# Reading a minibinder's interface with a Cof hydrolase

The starting design is a 63-residue minibinder aimed at a Cof subfamily protein from Micrococcaceae, a hydrolase of the haloacid dehalogenase superfamily.

Target: MSAIKLIASDIDGTILHPDGRITERTVAAFQAARAAGLEIVFVTGRPFRWLTPIQEAFGKLGTVICSNGALVYDLETDRILESRTLTGTTVAEVRRRILRLESAARFAAETPHGLYLEPGFVEPEESDLLEGIEPGLLPMDRLEAEGTVKLLAKLGTTTSEAFRKAVYPEVSDLVAVTHSAPGVALLEMSRPDVNKAVALEQFARQLGLTREHVAAFGDMPNDLEMLSWAGLGCAMGSGHKLAKKAAAAVTGTLEDDGVAQMIERILDGAVPGERREDDGGLGRKAQAP

Starting design: MKKEKGFLDDEDFKKLEKKAFRLMKEYKEAYEKGDPKAKKIQRLLEILFAFQSHLEKPFMRLV

Predicted structure:
Amino acid sequence: MSAIKLIASDIDGTILHPDGRITERTVAAFQAARAAGLEIVFVTGRPFRWLTPIQEAFGKLGTVICSNGALVYDLETDRILESRTLTGTTVAEVRRRILRLESAARFAAETPHGLYLEPGFVEPEESDLLEGIEPGLLPMDRLEAEGTVKLLAKLGTTTSEAFRKAVYPEVSDLVAVTHSAPGVALLEMSRPDVNKAVALEQFARQLGLTREHVAAFGDMPNDLEMLSWAGLGCAMGSGHKLAKKAAAAVTGTLEDDGVAQMIERILDGAVPGERREDDGGLGRKAQAP
Amino acid sequence: MKKEKGFLDDEDFKKLEKKAFRLMKEYKEAYEKGDPKAKKIQRLLEILFAFQSHLEKPFMRLV
């Protein structure tokens, strides 16, 4: 008998194929879970504006945790229910501190509605990236009103490692600093303790559920915390090795509808909700350690 | 309604998406040939990855 009462699923690479397709089997599995009384939540890196594949496949089915946990969006009411963003005050202070260290640093700010890009963030040799786009000053009043999901700082005159080393100690009391790419001195800064697992835990708690009630599906490193946290974390057979190591089970591949396979097992009572590698779909042996 | 300077909207990200996929193809070809331009293309792709949450089609699956 399964203790599972909540299905949490990533979208891209977990139920959504690269060509934009979600299979009829997958839709049917989620509908059967709903009919059996299980709660459904999608947990994605996508902003709330890019949920069309879910809306087309599932209609207004419930809640989506967007932007890797920064936003909780209700498809039925078209409302943002919660946000975990930086305030405009925090953005301004972080920007001020970084400019004291490196006056040539330039910024961009992501909100739930798009990206604000200031002059000089894109260097002349990178100008092809922003054809037809005019940079403008960061509008602090808009950043305060909308909330900043991610603040980006870029410096063209240094290495990625040197920039991070200089900046991290000066701002880590206010923001989480994530790794930039190795070839560009670009730092990504966000509200501390925002990830898919934190948001999913809070969502589950609001329903009166604990991690033991949750089956979670994912395929990439940004799913690691969620897969580890859930009582039944399920990595896709097609997924990243780190996701498979973090999860209690490995299910089928995206091509073989691995999420549907596992939901079907849950509804049949075949999965007890314990962490066991042998509970995966095709996949007890899909990944070598 | 007038678009604010410095704001990238969904139409801007659709253009960036097309560019990202072109650059990924060019990167693969350059990398396989050992062409030194692969590093320049990689730099551009790394910048675009910082914006990838605003792209309609995922492309981070290349590796």
């Amino acid at each position: 008998m399964s203790a599972i009462k909540l299905i949490a699923s990533d979208i891209d690479g977990t139920i959504l194929h690269p060509d934009g397709r979600i299979t009829e089997r997958t839709v049917a599995a989620f509908q059967a879970a709903r009919a059996a009384g299980l709660e459904i939540v999608f947990v994605t890196g996508r902003p709330f504006r890019w949920l069309t594949p879910i809306q087309e496949a599932f209609g207004k089915l419930g809640t989506v945790i967007c932007s890797n946990g920064a936003l909780v969006y209700d498809l039925e009411t078209d409302r943002i229910l919660e946000s975990r963003t930086l305030t405009g005050t925090t953005v301004a202070e972080v920007r001020r501190r970084i400019l004291r260290l490196e006056s040539a640093a330039r910024f961009a700010a992501e909100t739930p509605h798009g990206l604000y890009l200031e002059p000089g963030f894109v260097e002349p040799e990178e100008s092809d990236l922003l054809e037809g786009i005019e940079p403008g000053l960061l509008p602090m009043d808009r950043l305060e009103a909308e909330g900043t999901v991610k603040l980006l700082a870029k410096l063209g005159t240094t290495t990625s490692e040197a920039f991070r080393k200089a900046v991290y100690p000066e701002v880590s009391d206010l923001v989480a600093v994530t790794h930039s790419a190795p070839g560009v001195a670009l730092l990504e800064m966000s509200r501390p303790d925002v990830n898919k697992a934190v948001a999913l835990e809070q969502f589950a708690r609001q329903l009166g559920l604990t991690r033991e009630h949750v089956a979670a599906f994912g395929d990439m490193p940004n799913d690691l915390e969620m897969l580890s946290w859930a009582g039944l974390g399920c990595a896709m057979g097609s997924g990243h090795k780190l996701a498979k190591k973090a999860a209690a089970a490995v299910t089928g591949t995206l091509e073989d509808d691995g999420v549907a396979q596992m939901i079907e097992r849950i509804l049949d009572g075949a999965v007890p909700g314990e962490r066991r590698e042998d509970d995966g779909g095709l996949g007890r042996k899909a990944q070598a350690p | 309604m007038k678009k604010e300077k410095g704001f990238l909207d969904d139409e801007d990200f659709k253009k960036l998406e097309k560019k990202a996929f072109r650059l990924m193809k060019e990167y693969k070809e350059a990398y396989e040939k050992g062409d030194p331009k692969a590093k320049k293309i990689q730099r551009l792709l790394e910048i675009l990855f910082a914006f990838q949450s605003h792209l309609e089609k995922p492309f981070m699956r290349l590796v």

The binder's opening loop pairs its backbone with the target strand carrying Leu115 and Leu117. Its first helix lies beside target Leu129 and Ile133, its second crosses target Leu152 and Leu186, and its third reaches target Trp50 and Asp219.

All structures and binding effects here are computed estimates, untested by experiment. Each variant is compared with the parent, meaning the best design so far.

## 1. F13L

Binder Phe13, in the first helix, rests against target Leu115. Is the F13L variant predicted to be better, worse or tied?

Result: Far better, and it becomes the parent. Leu13 keeps that contact and adds target Arg49 and Gly114, while binder Glu17, Phe21 and Phe49 now meet target Trp50. The smaller hydrophobic side chain probably lets the helix settle more snugly.

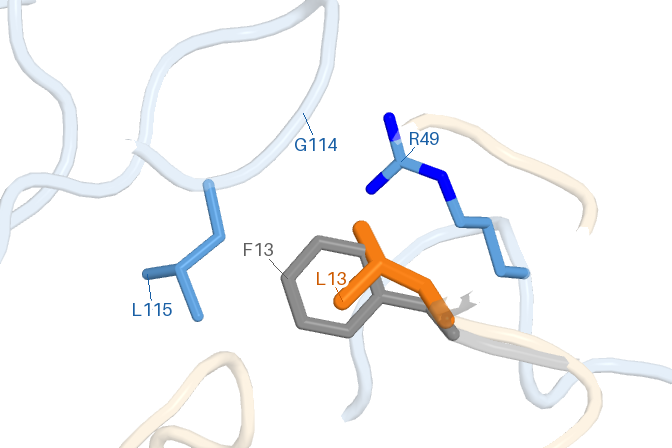
F13L beside target Arg49, Gly114 and Leu115, with the old side chain gray (overlaid on the new pose), the new one orange and target residues blue. These views use one predicted model apiece and draw its polar contacts as dashes; the text counts only contacts that most of the models share.

## 2. A50Y and L62M

Binder Ala50, in the second helix, touches target Leu152, Leu186 and Glu188, and its backbone hydrogen-bonds to target Lys150. Binder Leu62 touches target Asp12. Which direction does predicted binding move with A50Y and L62M?

Result: Sharply downward, so the parent stays. Tyr50 adds contacts with target His179 and Ser180, but Met62 finds no stable partner, and binder Leu16, Phe21 and Glu46 each lose a contact. The ring may crowd its site, though the two effects cannot be separated.

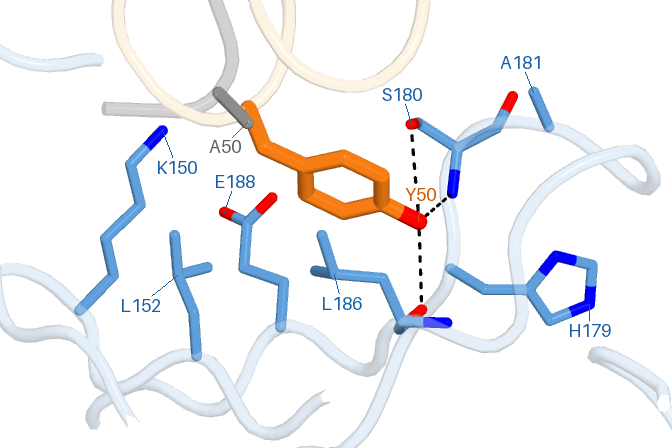
A50Y among target Lys150, Leu152, His179, Ser180, Leu186 and Glu188.

## 3. Q52N and E56R

Binder Gln52, in a loop, touches target Pro47 and Trp50 and hydrogen-bonds to target Arg49. Binder Glu56, in the third helix, contacts target Pro221 and Asn222. Pick the word for the Q52N/E56R variant's predicted binding: stronger or weaker?

Result: Stronger, and this is the new parent. The pose shifts: Asn52 keeps only Trp50, while Arg56 lies against target His179 and forms a salt bridge with target Glu188. Binder Asp10, Leu13 and Lys14 gain contacts with Trp50, although Leu13 leaves Arg49 and Gly114. The new charge pair plausibly helps, but neither replacement is tested alone.

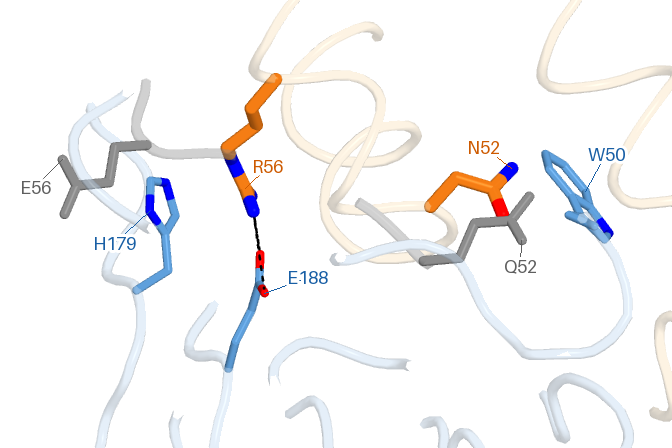
E56R and Q52N with target Trp50, His179 and Glu188, the old binder overlaid on the new pose.

## 4. L13G

Binder Leu13 now sits against target Trp50 and Leu115. Is L13G predicted to improve recognition of the target?

Result: No, predicted recognition worsens, and leucine stays. Gly13 only grazes Trp50, and binder Lys14 and Glu17 lose that ring too. Glycine removes hydrophobic surface and may loosen the helix. Since leucine also beats phenylalanine, an intermediate size seems to fit best.

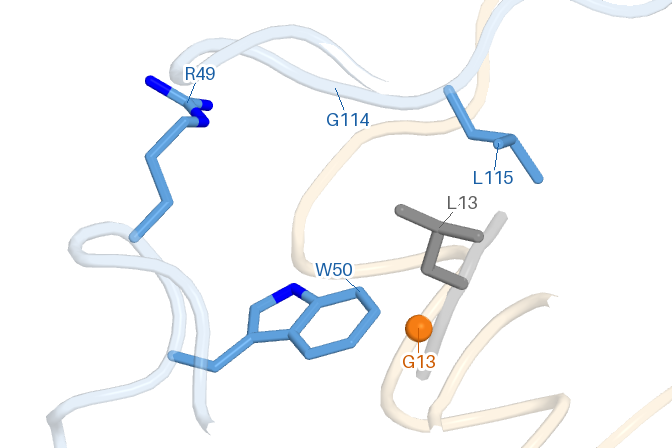
L13G near target Arg49, Trp50, Gly114 and Leu115.

## 5. L48I and S53D

Binder Leu48 leans on target Leu129, while binder Ser53 brushes target Asn68, Lys150 and Glu188. Which better describes the modelled L48I/S53D variant: a stronger binder than the parent, or a weaker one?

Result: Neither; it is predicted to bind about equally, and the parent stays. Ile48 preserves the hydrophobic contact. Asp53 hydrogen-bonds to Asn68 but puts a negative charge near Glu188, so gain and cost may cancel.

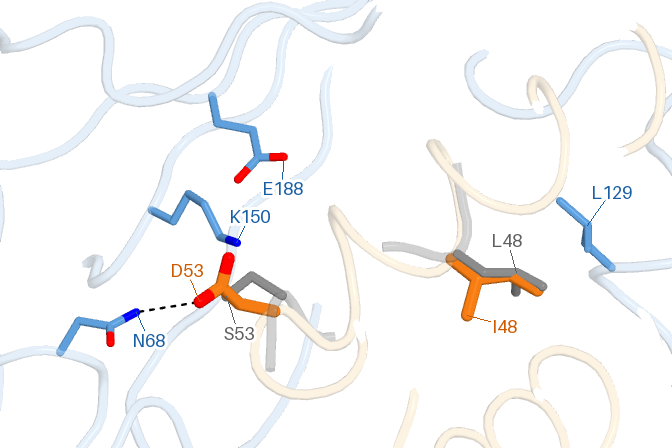
S53D and L48I with target Asn68, Leu129, Lys150 and Glu188.

## 6. A50R

Binder Ala50 still nestles against target Leu152, Leu186 and Glu188, its backbone bonded to target Lys150. How would A50R change the modelled interaction?

Result: It would greatly weaken it, so alanine stays. Arg50 reaches target Phe121 and forms a salt bridge with target Glu126, but lies near the positive target Lys154. The Lys150 bond disappears, as does binder Arg43's own bridge to Glu126. As with tyrosine, the site probably lacks room for a large side chain.

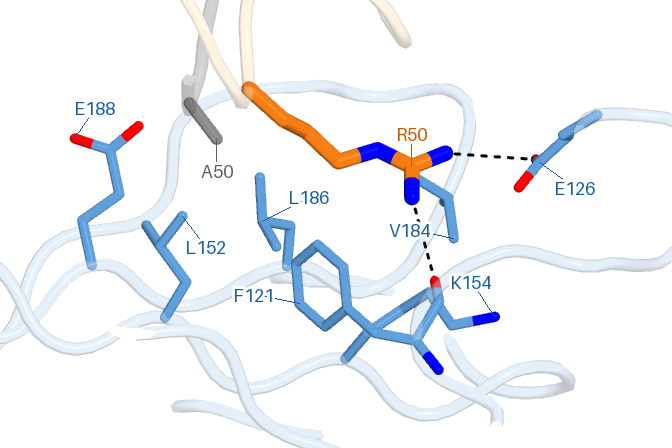
A50R among target Phe121, Glu126, Leu152, Lys154, Leu186 and Glu188.

## 7. G6Y and R56Y

Binder Gly6, in the opening loop, makes backbone hydrogen bonds with target Leu117 and Glu134. Binder Arg56 engages target His179 and Glu188. Tag the prediction for G6Y/R56Y: better, worse or tie?

Result: Worse, and the parent stays. Tyr6 keeps only the Leu117 bond, and Tyr56 has no lasting contact. Two further salt bridges vanish: binder Glu4 to target Arg142, and binder Lys5 to target Glu134. Losses at either site could explain the decline.

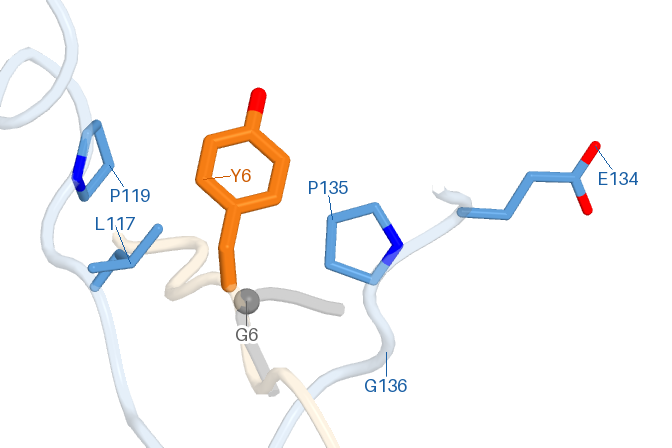
G6Y beside target Leu117, Glu134, Pro135 and Gly136.

## 8. A50D and F51Q

Binder Ala50 faces target Leu152, Leu186 and Glu188. Its neighbor Phe51 fits among target Leu115, Leu117, Phe121 and Leu152. Which way does predicted binding move with A50D and F51Q?

Result: Steeply downward; the parent is kept. The variant cannot be placed reliably on the target, so its contacts are unknown. Two polar groups facing a largely hydrophobic patch, one an acid near Glu188, are a plausible cause, but their shares are unresolved.

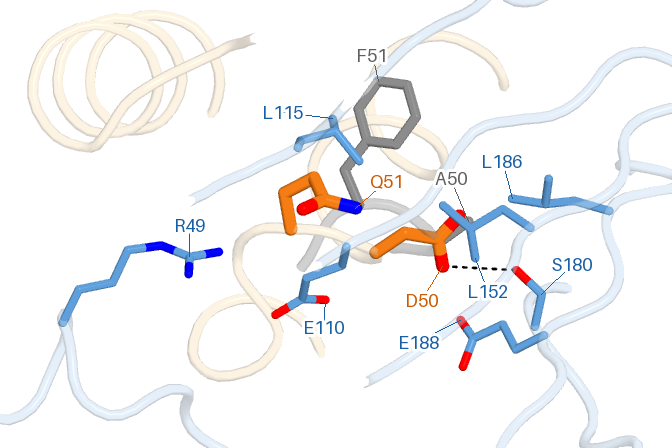
F51Q and A50D with target Leu115, Leu152, Leu186 and Glu188.

## 9. D12L

Binder Asp12, in the first helix, touches target Ile133. Is the D12L variant's predicted binding stronger or weaker?

Result: Neither; it is about equal, and the parent stays. Leu12 touches the same isoleucine, and binder His54 picks up target Gly45. This position may be too exposed for a hydrophobic side chain to add much.

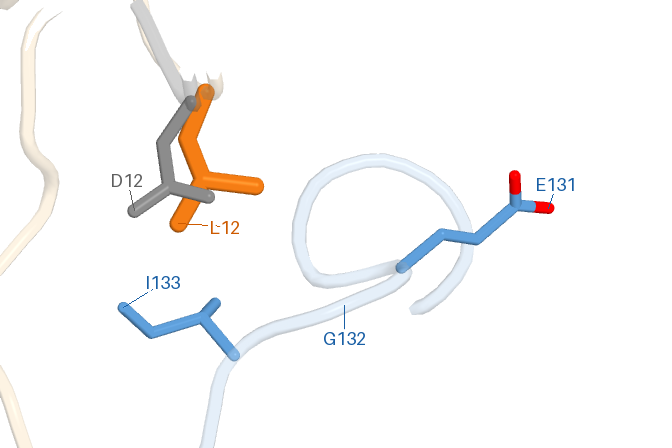
D12L near target Glu131, Gly132 and Ile133.

## 10. L48E and F49R

In the second helix, binder Leu48 contacts target Leu129, and binder Phe49 skims target Lys150 and Glu188. Do L48E and F49R improve predicted recognition?

Result: No, it worsens greatly, and the parent stays. Glu48 still touches Leu129, while the binder's new Arg49 hydrogen-bonds to target His179 and forms a salt bridge with Glu188. These favorable-looking contacts do not explain the drop. Placing a charge against Leu129 may be costly, but neither replacement is isolated.

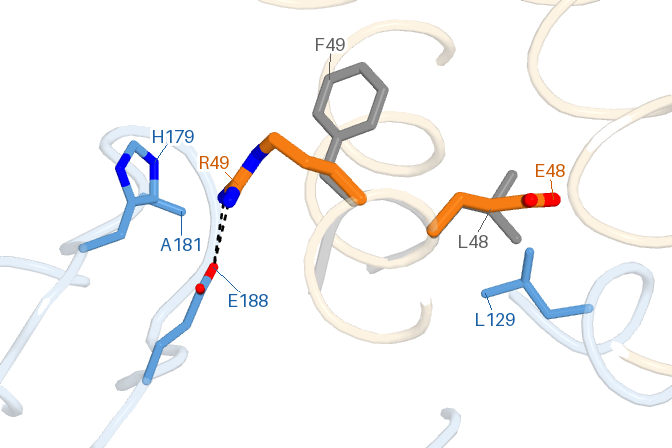
F49R and L48E with target Leu129, His179, Ala181 and Glu188.

## 11. G6Q and L16W

Binder Gly6 pairs with the backbone of target Leu117 and Glu134, and binder Leu16 lightly touches target Leu129. Is G6Q/L16W predicted to be a stronger binder than the parent, or a weaker one?

Result: A weaker one, so the parent stays. Trp16 lies against Leu129 and hydrogen-bonds to its backbone. Gln6 loses both backbone bonds, and the salt bridges of binder Glu4 and Lys5 break, although Lys5 gains a backbone bond to Glu134. A disturbed loop may be responsible, but the tryptophan could also contribute.

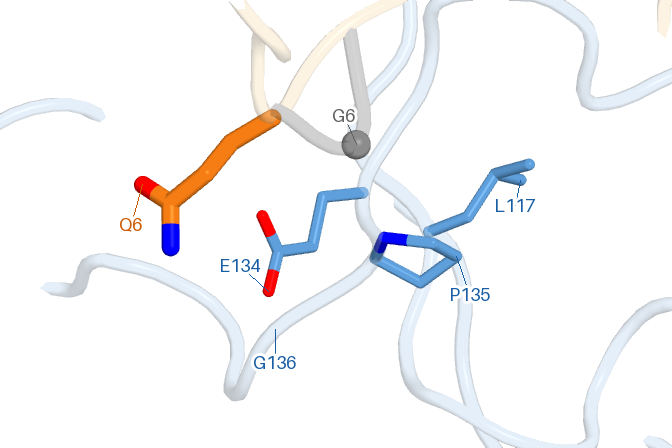
G6Q beside target Leu117, Glu134, Pro135 and Gly136.

## 12. G6L and R43N

Binder Gly6 has its backbone bonds to target Leu117 and Glu134. Binder Arg43 touches target Val184 and pairs with target Glu126, close to the like charge of target Lys154. How would G6L and R43N change predicted binding?

Result: They likely wouldn't change it, and the parent stays. Leu6 keeps the Leu117 bond and touches target Pro135, while Asn43 meets target Gly183 and Val184. The opening loop again loses its salt bridges, but binder Phe7 gains a backbone bond to target Gly136. New contacts, or relief of the repulsion near Lys154, may offset the losses.

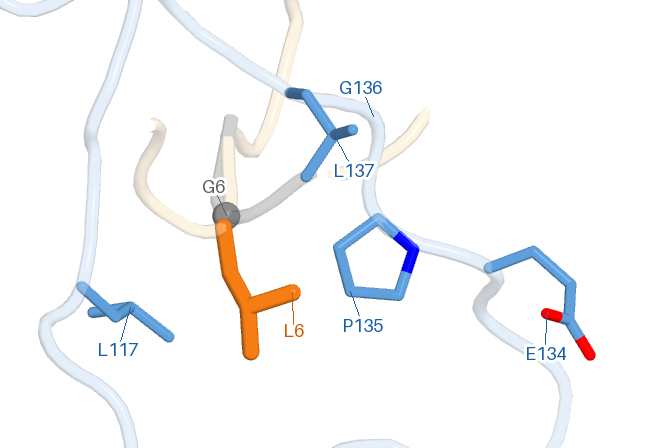
G6L beside target Leu117, Glu134, Pro135, Gly136 and Leu137.

## 13. L8M

Binder Leu8 makes a backbone hydrogen bond with target Leu115 and sits among target Leu115, Leu117 and Ile133. Is the prediction for L8M better, worse or a tie?

Result: A tie, so leucine stays. Met8 reproduces all these contacts, though binder Leu13 and Asn52 each lose one. The site appears to accept either similarly sized hydrophobic side chain.

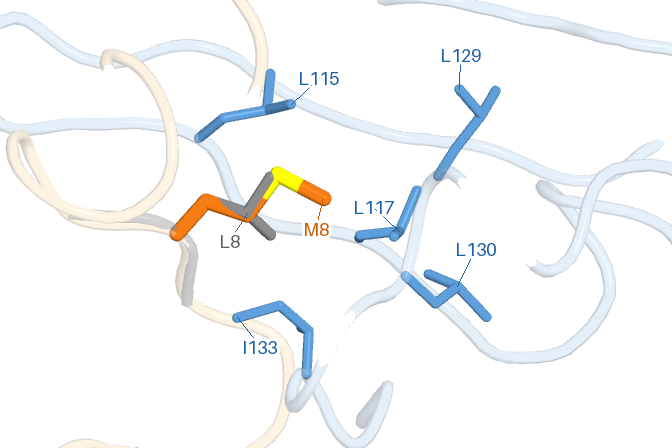
L8M among target Leu115, Leu117, Leu129, Leu130 and Ile133.

## 14. K14L

Binder Lys14 lies against target Trp50. Which direction does predicted binding move with K14L?

Result: It stays about flat, and the parent is kept. Leu14 touches the same ring, probably much as the hydrocarbon portion of lysine does.

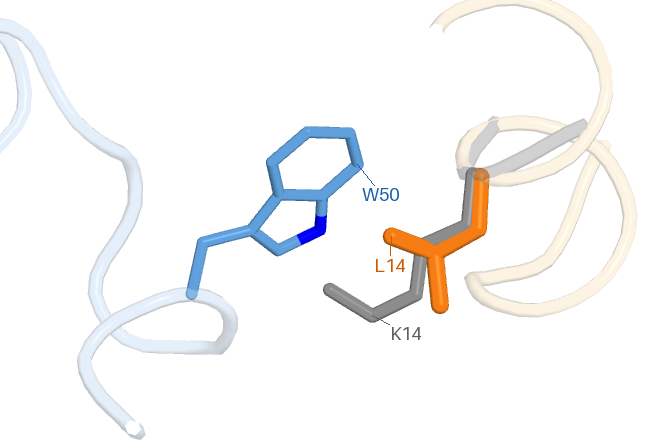
K14L beside target Trp50.

## What the predictions favor

The best design is variant 3, carrying F13L, Q52N and E56R. It is predicted to bind far better than the start, with a confidently modelled interface.

Final design: MKKEKGFLDDEDLKKLEKKAFRLMKEYKEAYEKGDPKAKKIQRLLEILFAFNSHLRKPFMRLV

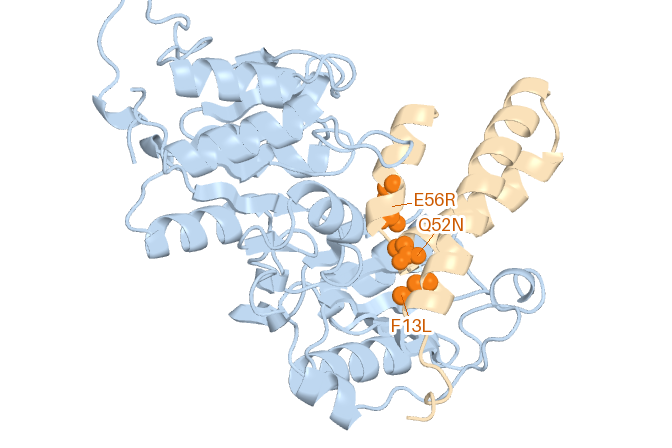
The whole final complex, with the target pale blue, the binder pale orange and side chains that differ from the start as orange spheres.

The predictions favor a hydrophobic center: a medium-sized leucine at binder position 13 against target Trp50 and Leu115, leucine or methionine at 8, and a small alanine at 50 against target Leu152 and Leu186. They also support keeping binder Phe51 in its nonpolar site and leucine or isoleucine at 48, though that evidence comes from paired replacements.

Around this center, binder Arg56 opposite target Glu188 is favored together with Asn52. Glycine at binder position 6 best preserves the opening loop's backbone pairing and salt bridges, although a leucine-containing variant ties. Leucine at binder positions 12 or 14 brings no predicted gain.

The predictions argue against glycine at binder position 13, bulk or charge at 50 and, less certainly, polar groups at 48 and 51. A new salt bridge alone is a poor guide, since variants can gain one and still be predicted to bind much more weakly.